# Mutating a nanobody against a BolA/IbaG family protein

The starting design was a 113-residue nanobody that rested its three CDR loops and part of its framework against the helices and loops of its target, a BolA/IbaG family iron-sulfur metabolism protein from Gammaproteobacteria. All structures and outcomes described here were computed from models of the interface, and none was measured.

Target sequence: MNKEHIQTIIQNALSDARLEFIGDDCNLQLRIISDSFEGMPMVKRHKIILNMLSESFQSGELHALSLKTQTKAENS

Starting nanobody: QVQLQESGGGLVQPGGSLRLSCAASGTGSLSILAGWYRQAPGKERELVASIDTFQDPVYAESVEGRFTISRDNVKNTLYLQMNSLKPEDTAMYYCRDFKTNSWGQGTQVTVSS

Computed backbone of the complex, before any changes:
């Protein structure tokens, strides 16, 4: 897994995203903090993120992913 | 820097249709992720639909099946086709470019008999 590549994909779409990678390729948890998630239910936040990473799943760079998405206010 | 201009709002009867457009201009183009939000009086702004540069849409549950988001990367324009409009769809509709965190000024959609 190339963490810099995943971070670039997400940050190119979400201007203020802060990413935290927890675990390894088989048990990756990705925590994303961005105010871009305001006005979005969690299910829609996750779908948007997974759509952006679809090529990474197809290439095998990512095998499994658990998402935690928060706004800055939710992160307090 | 991208500047966003919405158009296509108006007054329509229930069951009617409208097509919103969002033209991006300035020194930039629409980024990888763009979308439509709406805000009804007394409510918080909520995501209506988003679409990425690969044409992968995400819709709010309340509009799925009735609204269609699309983007023309050549014309640098974002669209929202709104069908089967309901009074609950009445709101100010805003275009957003997520990378630059740019918003348009909004276009009013009013669904009233």
């Amino acid at each position: 897994m190339n963490k810099e590549h995943i971070q670039t994909i997400i940050q190119n779409a979400l201007s203020d995203a802060r990413l935290e990678f927890i675990g390894d390729d088989c048990n990756l948890q990705l925590r994303i903090i961005s105010d871009s998630f305001e006005g979005m239910p969690m299910v829609k936040r996750h779908k948007i993120i997974l759509n952006m990473l679809s090529e990474s799943f197809q290439s095998g760079e990512l095998h499994a992913l658990s998402l935690k998405t928060q706004t800055k206010a939710e992160n307090s | 820097q991208v500047q966003l201009q919405e158009s296509g709002g108006g007054l329509v009867q229930p069951g009617g249709s409208l097509r919103l457009s969002c033209a991006a201009s300035g020194t930039g183009s629409l980024s990888i992720l763009a979308g439509w939000y709406r805000q009804a009086p007394g409510k918080e702004r909520e995501l209506v639909a988003s679409i990425d540069t690969f044409q992968d849409p995400v819709y709010a549950e309340s509009v799925e099946g009735r609204f269609t988001i699309s983007r023309d990367n050549v014309k640098n324009t974002l669209y929202l086709q709104m069908n089967s409009l309901k009074p609950e769809d009445t709101a100010m509709y805003y275009c957003r470019d997520f990378k630059t965190n740019s918003w348009g000024q909004g276009t009013q959609v009013t669904v009233s008999s």

In CDR1, I32 lay against target N12 and A13, and L33 against target I48. CDR2 followed the target helix bearing K44, K47, I48 and N51, while CDR3 reached target N12 through S15, S36 and M40. From the framework, L47 met target G39 and M40, and E64 formed a salt bridge with target K44.

Each variant was made from, and compared with, the parent sequence, meaning the best design up to that point. All mutations were in the nanobody.

## 1. D52Q, P57L and F98Y

In CDR2, D52 and P57 grazed target N51, with P57 also near target K47; in CDR3, F98 nestled against target L14, S36 and M40. The variant was predicted to bind worse. It had no reliable pose, and no single mutation could be blamed.

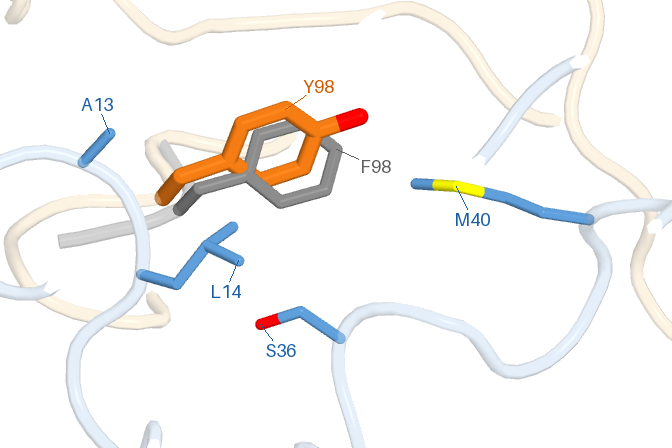
F98Y overlaid on the parent pose, with the old side chain gray, the new one orange, and target A13, L14, S36 and M40 blue. These views use one predicted model apiece and draw its polar contacts as dashes; some don't hold up in repeat predictions, and the text doesn't count them.

## 2. Y59Q, F98L and K99V

Alongside F98, this variant replaced two residues that hydrogen-bonded through their backbones: Y59 to target K44, and K99 to target A13 and S15. Predicted binding was worse, and the model was too uncertain to show why.

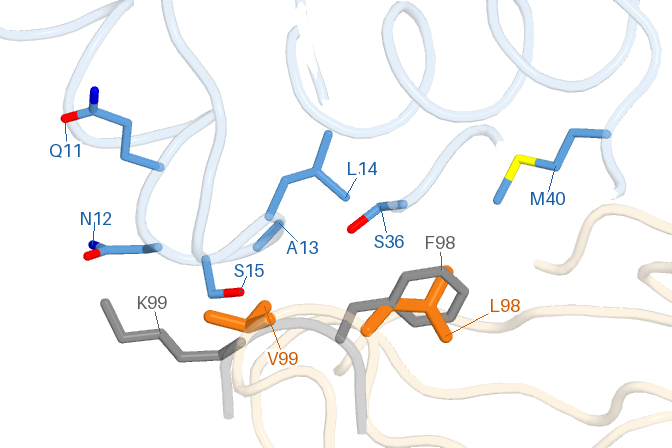
K99V and F98L overlaid on the parent pose, near target Q11 through S15, S36 and M40.

## 3. S50Y, P57Y and K99L

S50 in CDR2 only brushed target I48, P57 skimmed the same helix, and K99 lay along target N12. This combination was predicted to bind worse. No dependable pose emerged, so crowding by the tyrosines remained only a possibility.

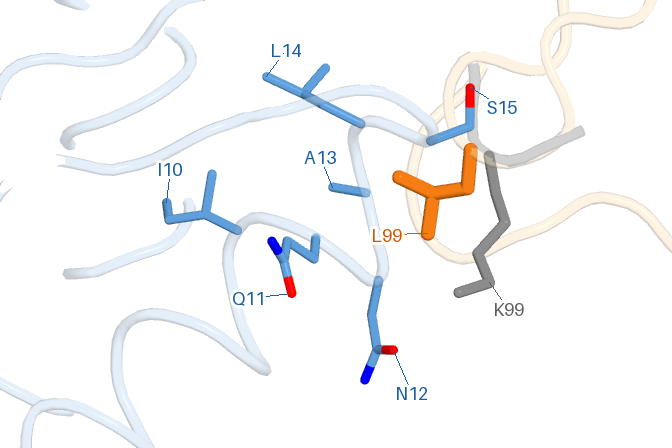
K99L placed on the parent pose beside target I10 through S15.

## 4. L33E, V58A and K99R

L33 and V58 both covered target I48, while K99 held the stretch around target A13. The variant was expected to bind worse and could not be placed reliably. Adding charge and removing bulk beside a hydrophobic residue may have contributed.

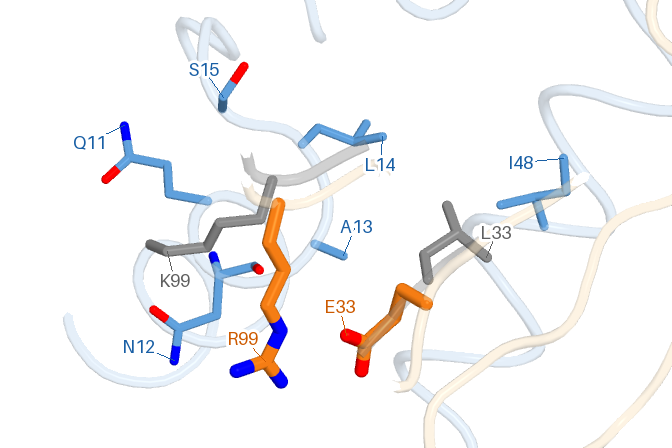
K99R and L33E placed on the parent pose, with target Q11 through S15 and I48.

## 5. R96Q, F98L and T100Y

Within CDR3, R96 hydrogen-bonded to the backbone of target S36, F98 leaned on that same residue, and T100 had no lasting contact. Modelled binding was worse, with an uncertain pose. Disruption around target S36 was a plausible cause.

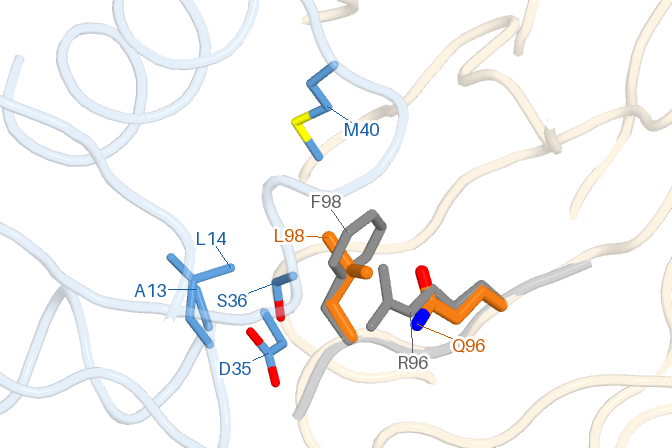
F98L and R96Q overlaid on the parent pose, near target A13, L14, D35, S36 and M40.

## 6. I32S

I32 rested on target N12 and A13. With serine there, the nanobody was predicted to bind worse. Its contacts could not be resolved, but a small polar side chain probably covered the alanine's methyl group less well.

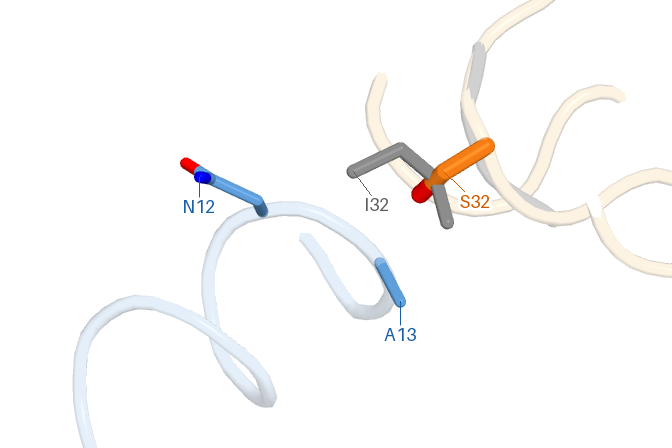
I32S placed on the parent pose beside target N12 and A13.

## 7. Y59W

Y59 in CDR2 engaged target K44 through its backbone. Tryptophan was predicted to make binding worse and gave no trustworthy pose. Since tryptophan offers the same backbone groups, that contact did not explain the loss.

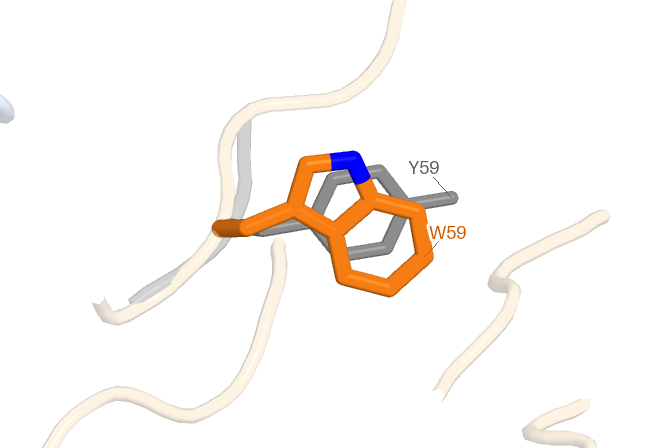
Y59W, with no target residue close enough to be drawn.

## 8. S50Q, F54Q and R96P

S50 and F54 in CDR2 lightly touched target I48 and E55, respectively, and R96 bonded to target S36. The variant was predicted to bind worse, leaving the starting design as the parent sequence. Its pose was unclear, though proline cannot supply arginine's hydrogen bond.

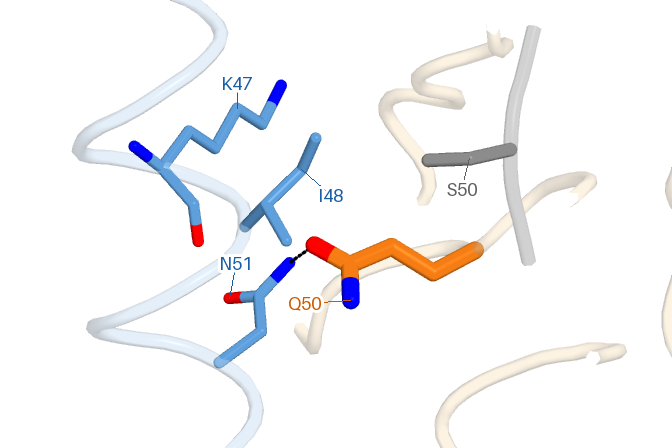
S50Q beside target K47, I48 and N51.

## 9. D52Y

D52 in CDR2 made only glancing contact with target N51. This variant was predicted to bind far better and became the parent sequence. Y52 pressed against target N51 and M52, although I32 lost its contact with target N12. The ring likely reached a partly nonpolar surface that the short, charged aspartate had left uncovered.

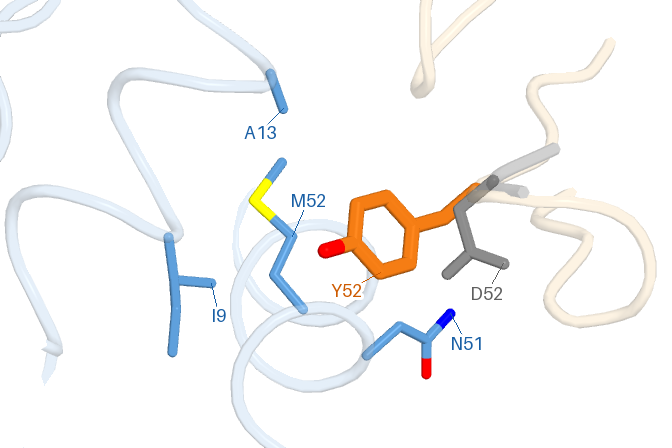
D52Y among target I9, A13, N51 and M52.

## 10. L33M, A34V and P57T

In the new parent, L33 touched target A13 and I48, its CDR1 neighbour A34 had no stable contact, and P57 grazed target N51. Predicted binding was better, and all three mutations were carried forward.

M33 kept the same partners, V34 still lacked a stable contact, and T57 skimmed target K47 and N51. Flexible methionine may have fitted more comfortably, but such similar contacts did not identify the source of the gain.

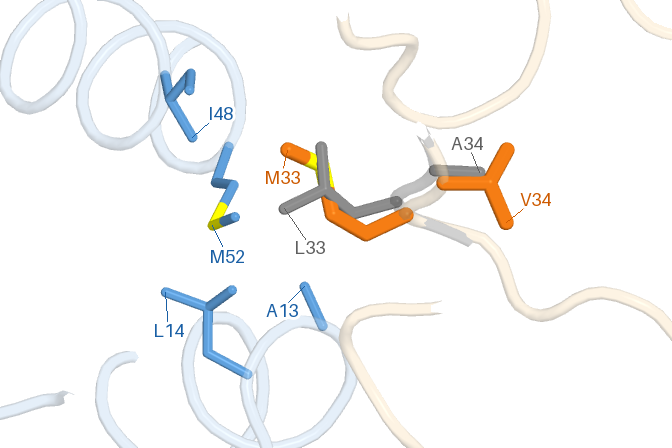
L33M and A34V with target A13, L14, I48 and M52.

## 11. V58I

V58 in CDR2 sat among target K44, K47 and I48. Although only one carbon larger, isoleucine was predicted to make binding far worse. I58 kept those neighbours, but Y52 lost its packing against target N51, suggesting that extra bulk in a tight site shifted the loop.

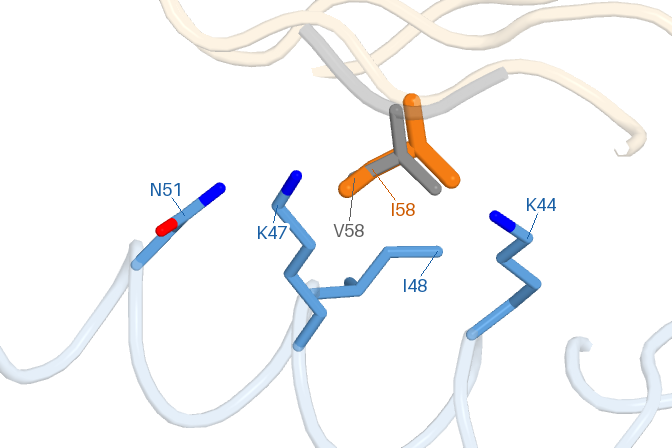
V58I against target K44, K47, I48 and N51.

## 12. F98H

The ring of F98 contacted target L14, S36 and M40. The histidine variant was predicted to bind worse. H98 gained a hydrogen bond to target S36 but no longer reached target M40, and R96 lost its bond to the target S36 backbone. The new polar contact apparently did not repay those losses.

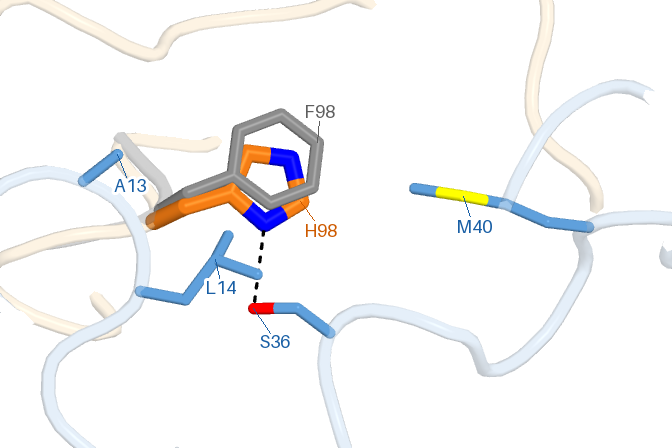
F98H with target A13, L14, S36 and M40.

## 13. T57H

T57 lay at the fringe of the interface, just touching target K47 and N51. Computed binding was far worse with histidine, and no reliable pose was found. Such faint original contacts did not account for so large an effect.

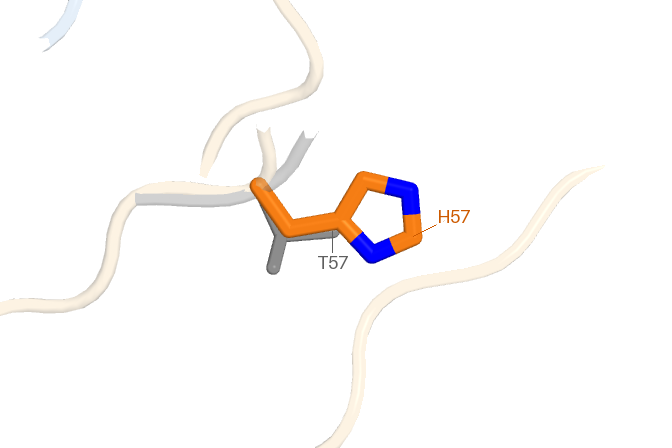
T57H overlaid on the parent pose, with no target residue near enough to be drawn.

## 14. S50T, T57N and Y59F

In CDR2, S50 brushed target I48, T57 skimmed target K47 and N51, and the Y59 backbone bonded to target K44. Predicted to bind better, this variant became the parent sequence.

T50 now packed against target I48, N57 had no persistent contact, and F59 kept the backbone bond. Nearby, Q55 gained packing on target N51 and a hydrogen bond to target S54, while D56 traded packing on target N51 for a backbone hydrogen bond to it. Together, the mutations seemed to reseat the loop.

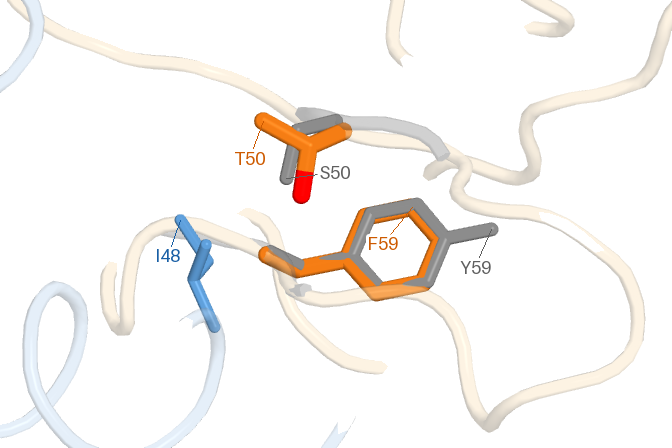
Y59F and S50T, shown with target I48.

## 15. T50S

This mutation returned T50, which rested on target I48, to serine. The variant was predicted to bind far worse and lacked a dependable pose. Threonine's methyl group therefore appeared important alongside N57 and F59, even though earlier parents had managed with serine.

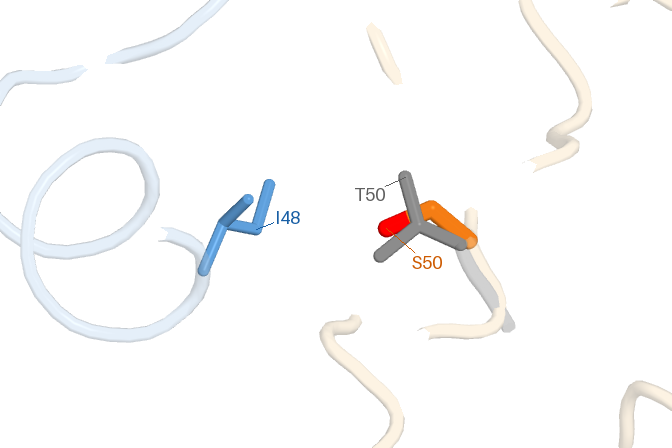
T50S placed on the parent pose beside target I48.

## 16. V58A

V58 still occupied the space between target K44, K47 and I48. With alanine, modelled binding was far worse and the placement uncertain. Read together with V58I, this suggested a closely fitted site that alanine underfilled and isoleucine crowded.

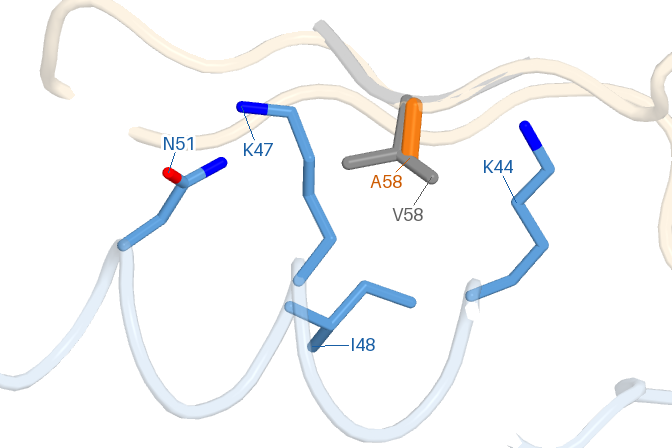
V58A overlaid on the parent pose, with target K44, K47, I48 and N51.

## 17. F59L

F59 contacted target K44 through a backbone hydrogen bond. The leucine variant was predicted to bind far worse. That bond survived, but both the Q55 packing and the D56 backbone bond at target N51 disappeared. A six-membered ring here may have supported the loop's shape in a way that neither leucine nor the larger tryptophan could.

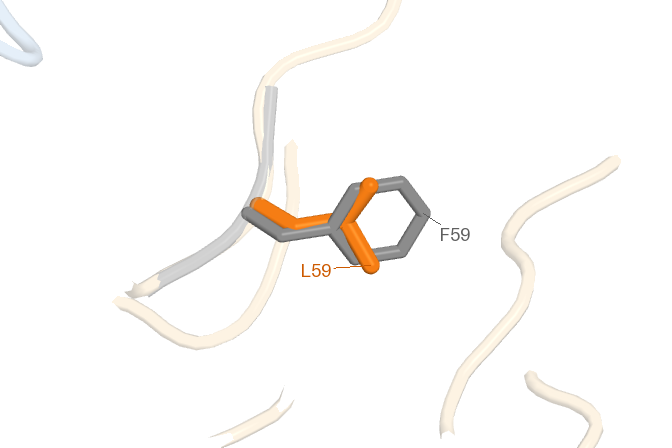
F59L, with no target residue within drawing range.

## 18. T50N, Y52F and D56V

T50 touched target I48, Y52 covered target A13, N51 and M52, and the D56 backbone bonded to target N51. This variant was predicted to bind far worse. With no credible pose, the effect of losing the tyrosine hydroxyl could not be separated from the other mutations.

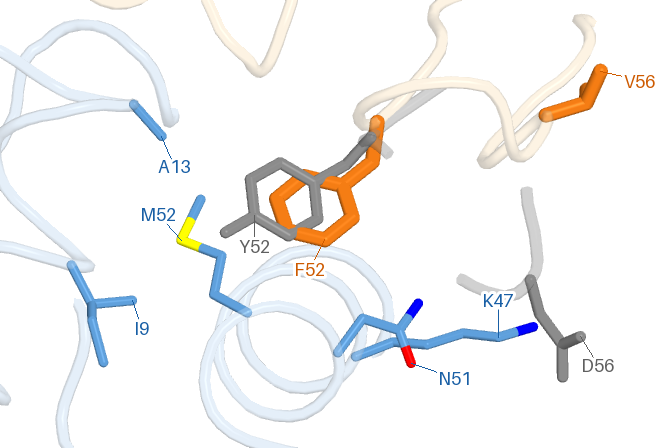
Y52F and D56V with target I9, A13, K47, N51 and M52.

## The final design and what this target wants

Variant 14 was the best overall and was predicted to bind far better than the starting design, with a confidently modelled interface. Relative to the start, it carried L33M, A34V, S50T, D52Y, P57N and Y59F.

Final nanobody: QVQLQESGGGLVQPGGSLRLSCAASGTGSLSIMVGWYRQAPGKERELVATIYTFQDNVFAESVEGRFTISRDNVKNTLYLQMNSLKPEDTAMYYCRDFKTNSWGQGTQVTVSS

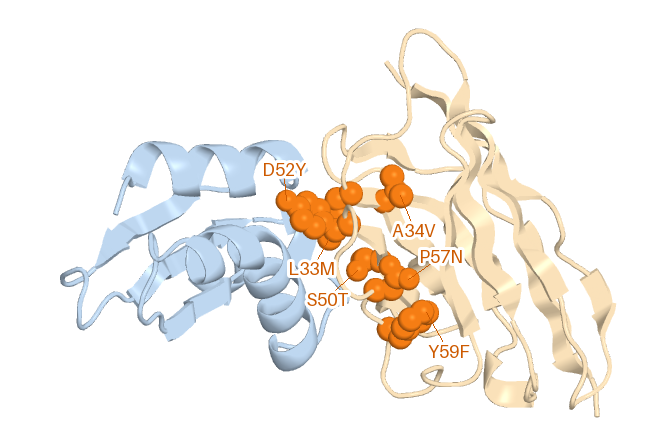
The whole final complex, with the target pale blue, the nanobody pale orange and the side chains that differ from the start as orange spheres.

The predictions favored closely fitted, uncharged side chains along the target helix from K44 to M52: tyrosine at nanobody position 52, threonine at 50 and valine at 58, supported by phenylalanine or tyrosine at 59. Hydrophobic I32 and M33 covered target A13, with M33 also reaching target I48 and M52.

In CDR3, the predictions favored keeping the nonpolar F98 ring against target L14 and M40. Hydrogen bonds from R96 and K99, and framework contacts from Y37, L47 and E64, completed the interface, though none of these five was mutated alone.

The models disfavored resizing V58, putting serine at 32 or restoring it at 50, histidine at 57 or 98, and leucine or tryptophan at 59. Even side chains that hardly met the target could strongly affect predicted binding.